The target was a STAS domain-containing protein from Alphaproteobacteria.

Target sequence: MGMKSDMAATVSLPPVLDITAAAPLAADLMAARGKDVSVDGSKVEKIGAQCIQVLLSAVATWVNDGMEFELARPSPVLVERLGIAGLEPANFSARNA

Starting minibinder sequence: SPEEDFEIRARDFGKDSPTAPPVAIPIARILLNMAKNLKKLGRLTKEEVEEIRKAYELVKSILEKKANEEQRKEYTPIFEEIEKILREA

The predicted pose of the binder on its target:
């Protein structure tokens, strides 16, 4: 039995994370609450402040729950947009806890 | 509505989260960073301004409802800077 089997969830970020994506993203993350989660950022082509906020709120929630949170494979665009926002991929990780 | 969507997300993650009630001030700082950095890069287009303004209005609505006096003192200069940058764009 491994950590990547039935004790972890995966959430795949869609290419466009504008205002209209914020509610579906929050719902997907809420459905995974209570499990370690890996959020796949490899397809992201655009992200706005609302979706960045959803991700930040989710990380804080997972830290408070004592569960692992990982932003996996962030696309170059995602890394750049986070940098523009004054953030970096490490801000979205709880793996070492 | 955009305001309702934002509050639903804060409610869903904020009940037991250390980012609940003051989550809006960190977001305002993110919006300010984005506005400043895009302007510095010469990439503060009308589309970017509109996106920042929409998120800013949502944050402002939340803070006007919920902030105490100390939080108001904290966010007021952030809002003033955002508004200055958006006007100048």
């Amino acid at each position: 039995m491994g950590m990547k089997s039935d004790m972890a969830a995966t959430v795949s970020l869609p290419p466009v994370l504008d205002i209209t994506a914020a509610a579906p993203l929050a719902a997907d993350l809420m459905a995974a609450r209570g499990k370690d989660v890996s959020v796949d950022g490899s397809k992201v082509e655009k992200i706005g402040a609302q979706c960045i906020q959803v991700l930040l709120s989710a990380v804080a929630t997972w830290v408070n729950d004592g569960m692992e949170f990982e932003l996996a494979r962030p696309s170059p665009v995602l890394v750049e947009r986070l940098g523009i926002a004054g953030l970096e991929p490490a801000n979205f990780s709880a793996r070492n806890a | 509505s955009p305001e309702e969507d934002f509050e639903i997300r804060a409610r869903d993650f904020g009940k037991d989260s250390p980012t609940a009630p003051p989550v809006a001030i960190p977001i305002a700082r993110i919006l300010l960073n984005m506005a400043k950095n895009l302007k510095k890069l010469g990439r503060l287009t009308k589309e970017e301004v509109e996106e920042i303004r929409k998120a800013y209005e949502l944050v402002k609505s939340i803070l006007e409802k919920k902030a105490n006096e100390e939080q108001r003192k904290e966010y007021t200069p952030i809002f003033e800077e955002i508004e200055k940058i958006l006007r100048e764009a």

Every structure and binding outcome here was predicted by computer, and none was measured.

## Mutant 1: position 48

We began with the binder's glutamate 48 to glutamine. Glu48, in helix 3, formed a salt bridge with the target's Arg81. Predicted binding was unchanged, and the starting design remained the parent, the best so far. The pose shifted and Gln48 hydrogen-bonded to the same arginine, suggesting that a neutral partner could serve.

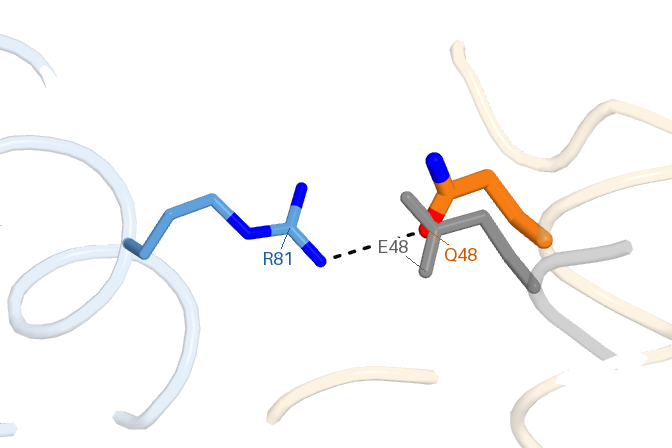
Glutamate 48 to glutamine beside target Arg81, with the old side chain gray, the new one orange and the target blue. Each close-up shows one of several predicted models, with close polar atoms joined by dashes; some don't hold up in repeat predictions, and the text doesn't count them.

## Mutant 2: positions 43 and 51

This mutant combined arginine 43 to asparagine with glutamate 51 to valine. The binder's loop residue Arg43 made a salt bridge to target Glu80, close to the like charge of Arg81, while binder Glu51 had no consistent partner. Predicted binding fell sharply, and both mutations were dropped. The complex could not be modelled reliably, so contacts offered no explanation, and neither mutation could be blamed alone.

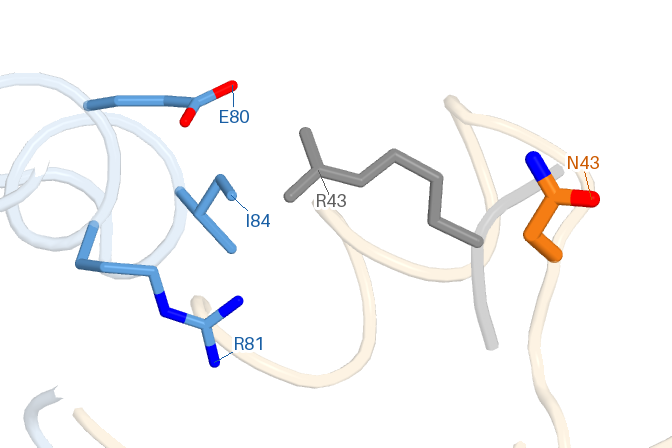
Arginine 43 to asparagine, overlaid on the parent's pose, with target Glu80, Arg81 and Ile84.

## Mutant 3: position 34

Next came methionine 34 to phenylalanine, in helix 2. Met34 rested against the target's Ala49, Ile84 and Ala85. The mutant outperformed the parent in silico and replaced it.

Phe34 kept those contacts and also reached target Ile52 and Arg81, so the broad, rigid ring probably filled this largely nonpolar patch better. The pose shifted too: binder Val23 met target Ala60, and binder Ile27 and Ile30 met target Leu56, while binder Leu31 and Asn33 left target Ala49 and Ala85, respectively.

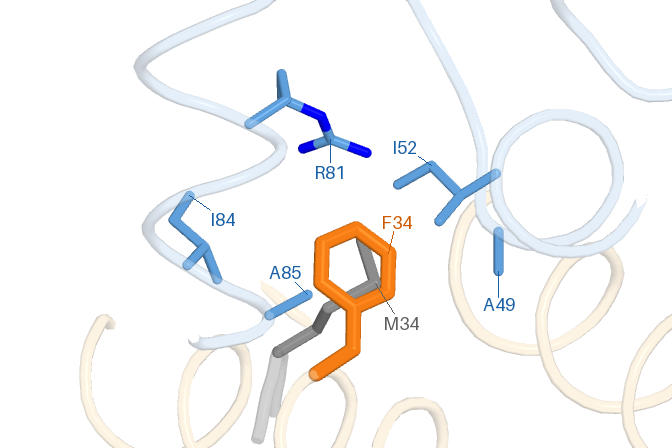
Methionine 34 to phenylalanine among target Ala49, Ile52, Arg81, Ile84 and Ala85.

## Mutant 4: positions 43 and 54

Arginine 43 to asparagine returned, now with lysine 54 to histidine. Binder Arg43 paired with target Glu80, and binder Lys54 lay against target Ile19 and Gln50. Predicted binding held level, and the parent stayed. Asn43 had no stable contact, and His54 retained only Ile19. This cast suspicion on the valine in the second mutant, although the parent and the accompanying mutation both differed.

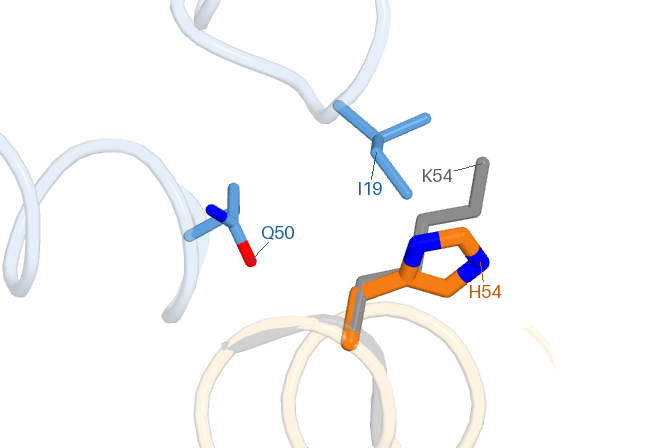
Lysine 54 to histidine beside target Ile19 and Gln50.

## Mutant 5: position 12

In helix 1, aspartate 12 to leucine replaced a residue with no lasting hold on the target. The mutation was predicted to strengthen binding and was carried forward.

Leu12 nestled among target Ala26, Leu29, Met30 and Ala58, and its backbone hydrogen-bonded to Thr61. That greasy surface likely suited leucine better than a carboxylate, which is costly to strip of water. As the pose adjusted, binder Asp5 reached target Ala23 and binder Ile8 reached target Ala26 and Ala27, although binder Phe13 lost target Met30.

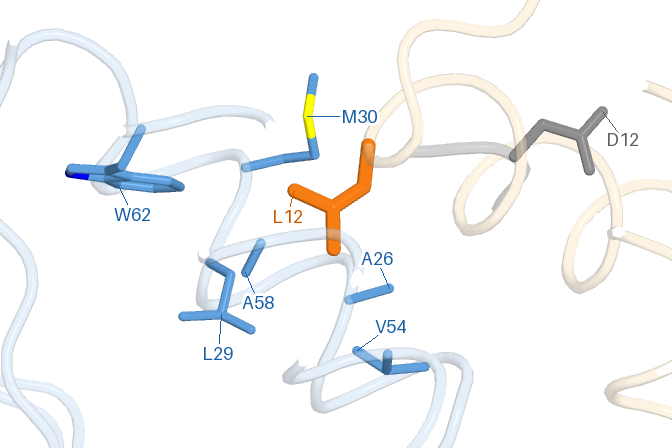
Aspartate 12 to leucine, with the old binder overlaid on the new pose, near target Ala26, Leu29, Met30 and Ala58.

## Mutant 6: position 30

Isoleucine 30 to valine shortened a side chain that touched the target's Leu56 and Leu87. Predicted binding was unaffected, and isoleucine stayed. Valine reached both leucines, so the extra carbon appeared dispensable.

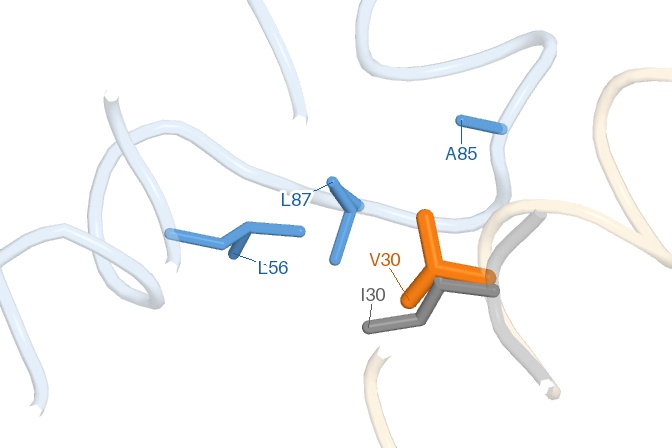
Isoleucine 30 to valine beside target Leu56, Ala85 and Leu87.

## Mutant 7: position 43

Arginine 43 to phenylalanine removed the positive charge near target Glu80 and Arg81. The mutant matched the parent in silico and was set aside. The ring found no regular partner. Perhaps the arginine's attraction to Glu80 had been offset by repulsion from Arg81, leaving little to lose.

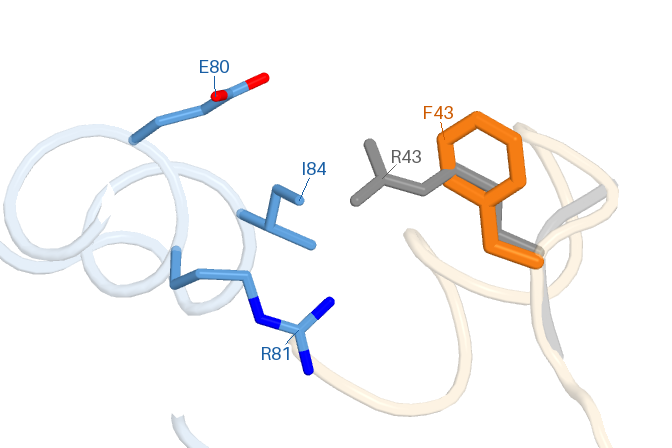
Arginine 43 to phenylalanine near target Glu80, Arg81 and Ile84.

## Mutant 8: positions 13 and 51

Phenylalanine 13 to leucine came together with glutamate 51 to aspartate. Binder Phe13 touched target Ser57. Binder Glu51 by now lay against target Ile19, Gly48 and Ala49 and hydrogen-bonded to the backbone of Ile19 and Gln50. Predicted binding was improved, and this mutant became the parent.

Leu13 still touched Ser57. Asp51 sat against the same target residues plus Gln50, hydrogen-bonding to the backbone of Ala49 and Gln50 and to the Gln50 side chain. A short carboxylate often suits the exposed backbone at the start of a helix, which may have helped here, but neither mutation was tested alone. Elsewhere, binder Arg9 gained a hydrogen bond to target Gln50, and binder Leu12 and Ala55 reached target Ser57 and Ala49, respectively.

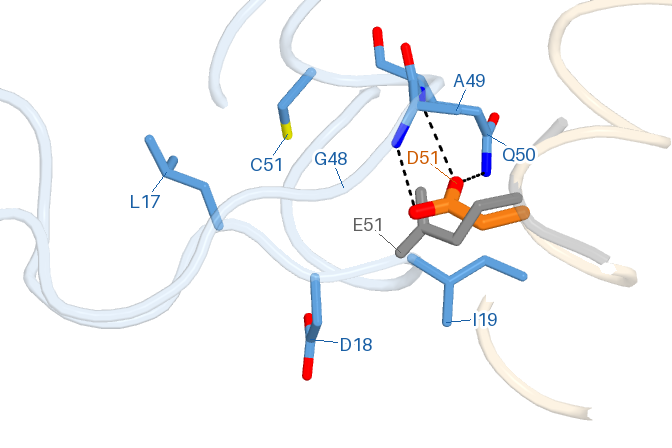
Glutamate 51 to aspartate beside target Ile19, Gly48, Ala49 and Gln50.

## Mutant 9: position 11

Arginine 11 to glutamate reversed the charge of a residue leaning on target Met30. Predicted binding stayed about the same, and the parent was retained. Glu11 only grazed the methionine, suggesting that neither this contact nor the charge mattered much.

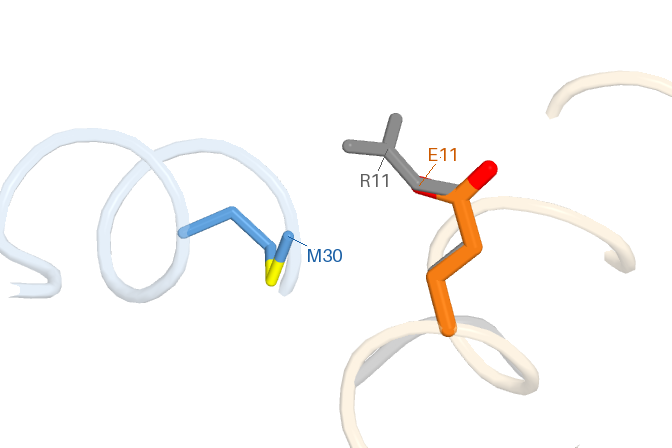
Arginine 11 to glutamate beside target Met30.

## Mutant 10: position 54

Lysine 54 to glutamine altered a side chain lying along target Ile19 and Gln50. There was no clear change in predicted binding, so lysine stayed. Gln54 kept both contacts and added a hydrogen bond to Gln50, while binder Ala55 lost its packing against target Gln53. The gain and loss may have cancelled, or both may have been minor.

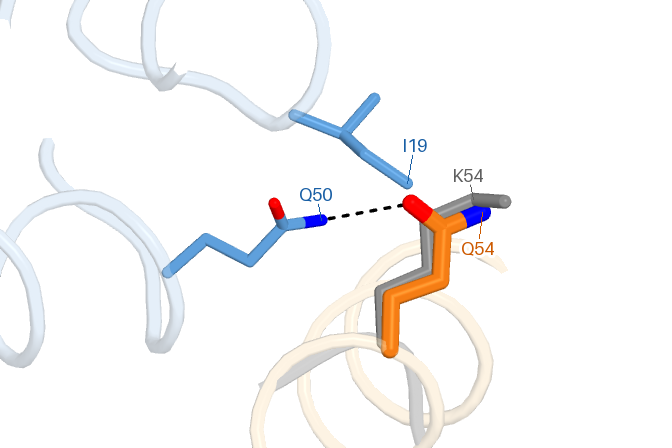
Lysine 54 to glutamine with target Ile19 and Gln50.

## Mutant 11: position 9

The next mutation was arginine 9 to leucine. Arg9 touched the target's Ala22 and Val54 and hydrogen-bonded to its Gln50. In silico, the mutant performed like the parent, and it was not kept. Leu9 touched only Ala22, binder Glu50 left target Ile19, and binder Asp51 lost its packing and side-chain hydrogen bond with target Gln50. Those interactions therefore seemed expendable.

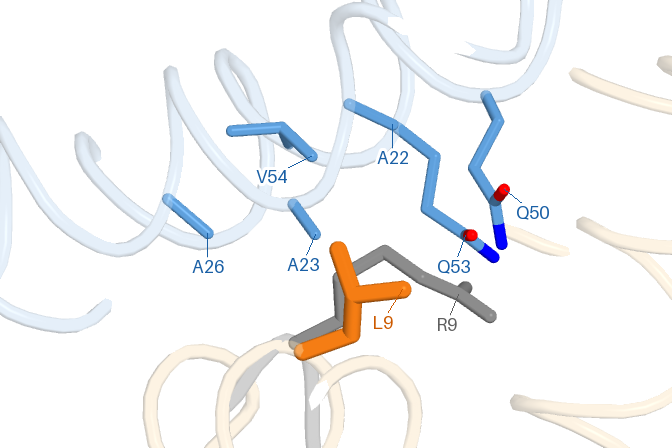
Arginine 9 to leucine near target Ala22, Gln50 and Val54.

## Mutant 12: positions 55 and 58

Alanine 55 to arginine was paired with leucine 58 to methionine, both in helix 3. Ala55 sat against target Ala49, Gln50 and Gln53, its backbone hydrogen-bonding to Gln53, which binder Leu58 also touched. Predicted binding was greatly reduced, and the pair was discarded.

In a shifted pose, both new residues touched target Ile19, and Arg55 also touched Gln50. Binder Ile30 moved onto target Ala49, Ile52 and Gln53, while helix 1 lost contacts with target Ala23 and Ala26. Arginine was plausibly too large for the alanine's space, though the methionine may have contributed.

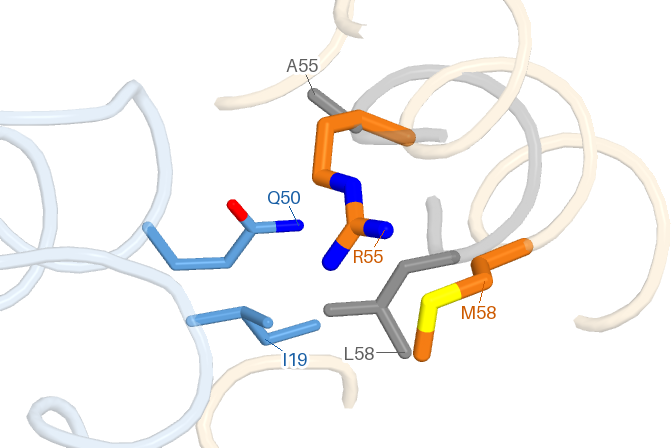
Alanine 55 to arginine and leucine 58 to methionine, with the old binder overlaid on the new pose, beside target Ile19 and Gln50.

## Mutant 13: position 8

Isoleucine 8 to methionine changed a residue spanning target Ala23, Ala26, Ala27 and Met30. Predicted binding was essentially unchanged, and the parent stood. Met8 kept all but Ala23, so another nonpolar side chain of similar size apparently sufficed.

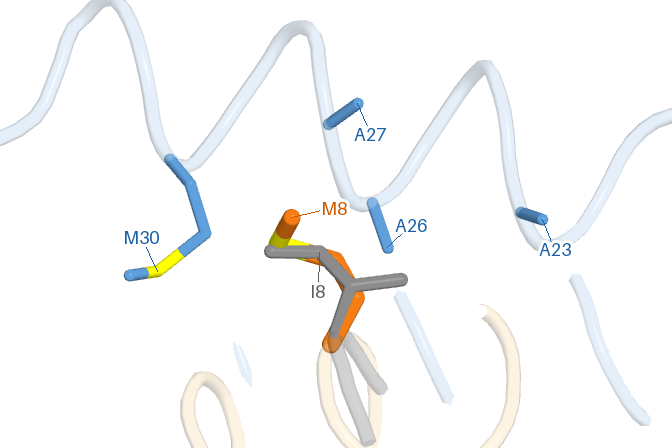
Isoleucine 8 to methionine against target Ala23, Ala26, Ala27 and Met30.

## Mutant 14: position 43

Arginine 43 to tryptophan put a large ring in place of the salt bridge to target Glu80. It was predicted neither to strengthen nor to weaken binding, and was left behind. Trp43 lay against target Ile84, but as with phenylalanine, the choice of side chain in this loop seemed to matter little.

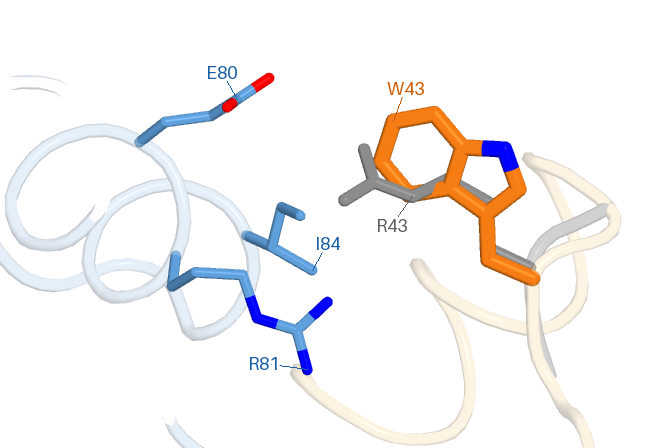
Arginine 43 to tryptophan near target Glu80, Arg81 and Ile84.

## Mutant 15: position 9

Arginine 9 to tyrosine revisited the residue that contacted target Ala22, Gln50 and Val54. This mutant underperformed the parent in silico and was rejected.

Tyr9 hydrogen-bonded to target Gln50 and Gln53 and rested against Gln53 and Val54. However, binder Ile8 lost target Ala23 and Met30, and binder Thr19 lost its hydrogen bond to target Asn64. Since leucine had been tolerated, the cost probably came from accommodating the stiff ring rather than from losing arginine.

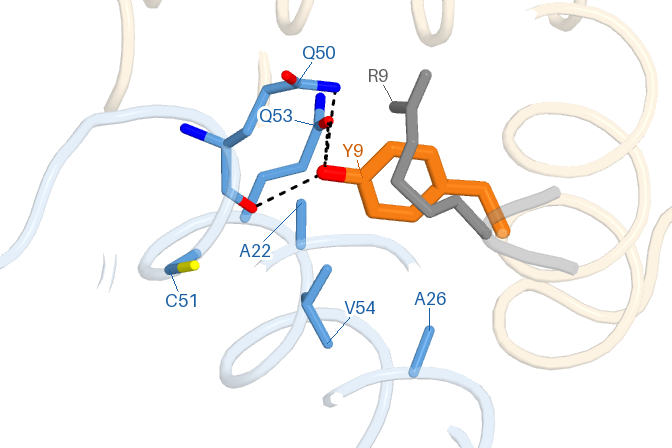
Arginine 9 to tyrosine near target Ala22, Gln50, Gln53 and Val54.

## Mutant 16: position 27

Isoleucine 27 to valine trimmed a helix 2 residue touching target Leu56. Predicted binding remained level, and isoleucine was retained. Val27 touched target Gln53 instead, while binder Ala55 stopped packing against that glutamine, apparently an even exchange.

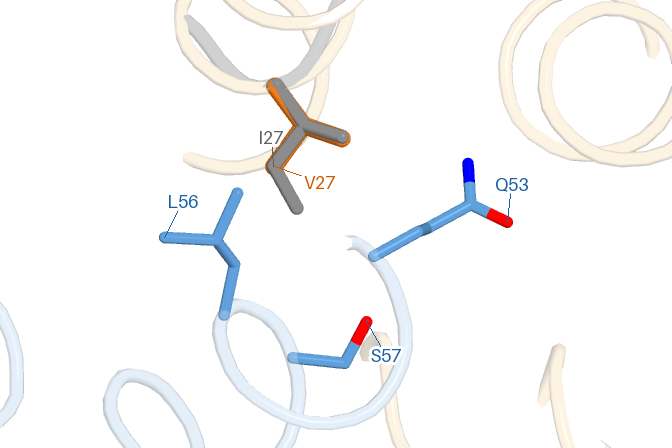
Isoleucine 27 to valine beside target Gln53, Leu56 and Ser57.

## Mutant 17: position 54

Lysine 54 to alanine removed most of the side chain that met target Ile19 and Gln50. Mutant and parent were comparable in silico, so the parent stayed. Ala54 touched only Gln50. Together with histidine and glutamine, this suggested that the position needed neither length nor charge.

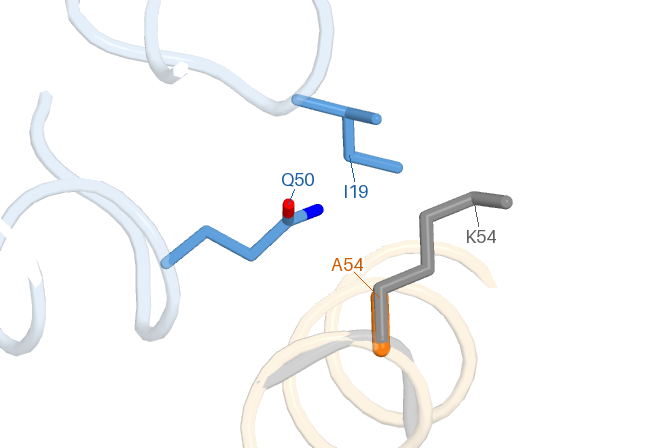
Lysine 54 to alanine beside target Ile19 and Gln50.

## Mutant 18: position 52

Isoleucine 52 to proline changed a helix 3 residue in contact with target Ala49. The mutation was predicted to weaken binding severely and was dropped. Pro52 made no persistent contact, the pose moved, and binder Ile8 lost target Ala23, Ala27 and Met30. Proline lacks the backbone hydrogen that helices use for bonding, so it may have distorted helix 3.

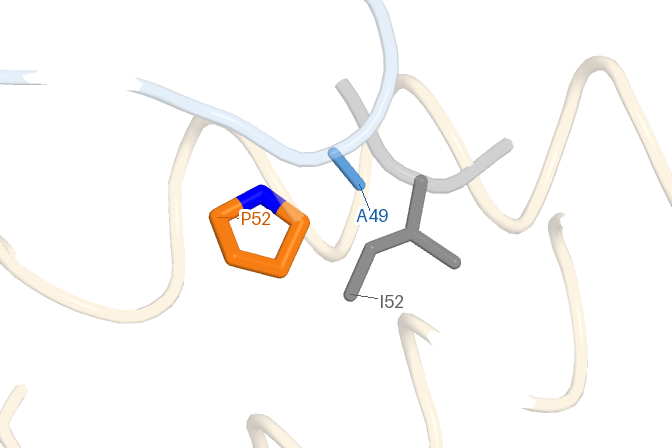
Isoleucine 52 to proline beside target Ala49.

## Mutant 19: position 55

Alanine 55 to glutamate placed a longer, charged side chain where a methyl group had met target Ala49, Gln50 and Gln53. Predicted binding was reduced, and alanine stayed.

Glu55 touched target Ile19, Gly48 and Ala49 and hydrogen-bonded to the backbone of Ala49 and Gln50, the site that binder Asp51 held in the parent. In the shifted pose, binder Ile27 and Ile30 reached target Ala49, while binder Ile8 lost target Ala23, Ala27 and Met30. As with arginine, a long side chain here seemed incompatible with the parent's close fit.

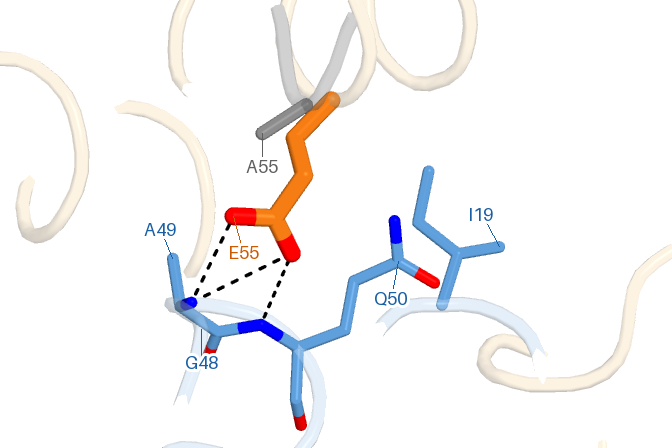
Alanine 55 to glutamate, with the old binder overlaid on the new pose, near target Ile19, Gly48, Ala49 and Gln50.

## What the predictions favored

The best design of the series was mutant 8, which far outperformed the starting sequence in silico and had a confidently predicted interface. It carried aspartate 12 to leucine, phenylalanine 13 to leucine, methionine 34 to phenylalanine and glutamate 51 to aspartate.

Final sequence: SPEEDFEIRARLLGKDSPTAPPVAIPIARILLNFAKNLKKLGRLTKEEVEDIRKAYELVKSILEKKANEEQRKEYTPIFEEIEKILREA

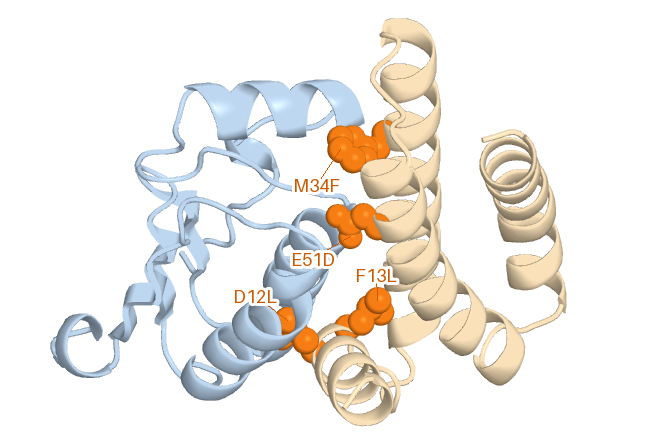
The whole final complex, with the target pale blue, the binder pale orange and side chains that differ from the start as orange spheres.

The predictions favored a binder that covered the target's nonpolar patches. The clearest evidence was for leucine at binder position 12, against target Ala26, Leu29, Met30 and Ala58, and phenylalanine at position 34, against target Ala49, Ile52, Arg81, Ile84 and Ala85. Nonpolar residues at binder positions 8, 27 and 30 extended this packing and accepted conservative replacements.

In the binder's helix 3, the favored arrangement was aspartate at 51, facing the backbone of target Ala49 and Gln50, a helix-compatible residue such as isoleucine at 52, and a small alanine at 55. The aspartate's predicted benefit was seen only together with leucine at 13. Binder positions 11, 43, 48 and 54 tolerated losing their original charges.

The predictions argued against proline at binder position 52, long charged side chains at 55, tyrosine at 9 and, less certainly, valine at 51. New hydrogen bonds were not enough when contacts elsewhere were lost, and the favored designs kept helix 1 seated along the target from Ala23 to Met30.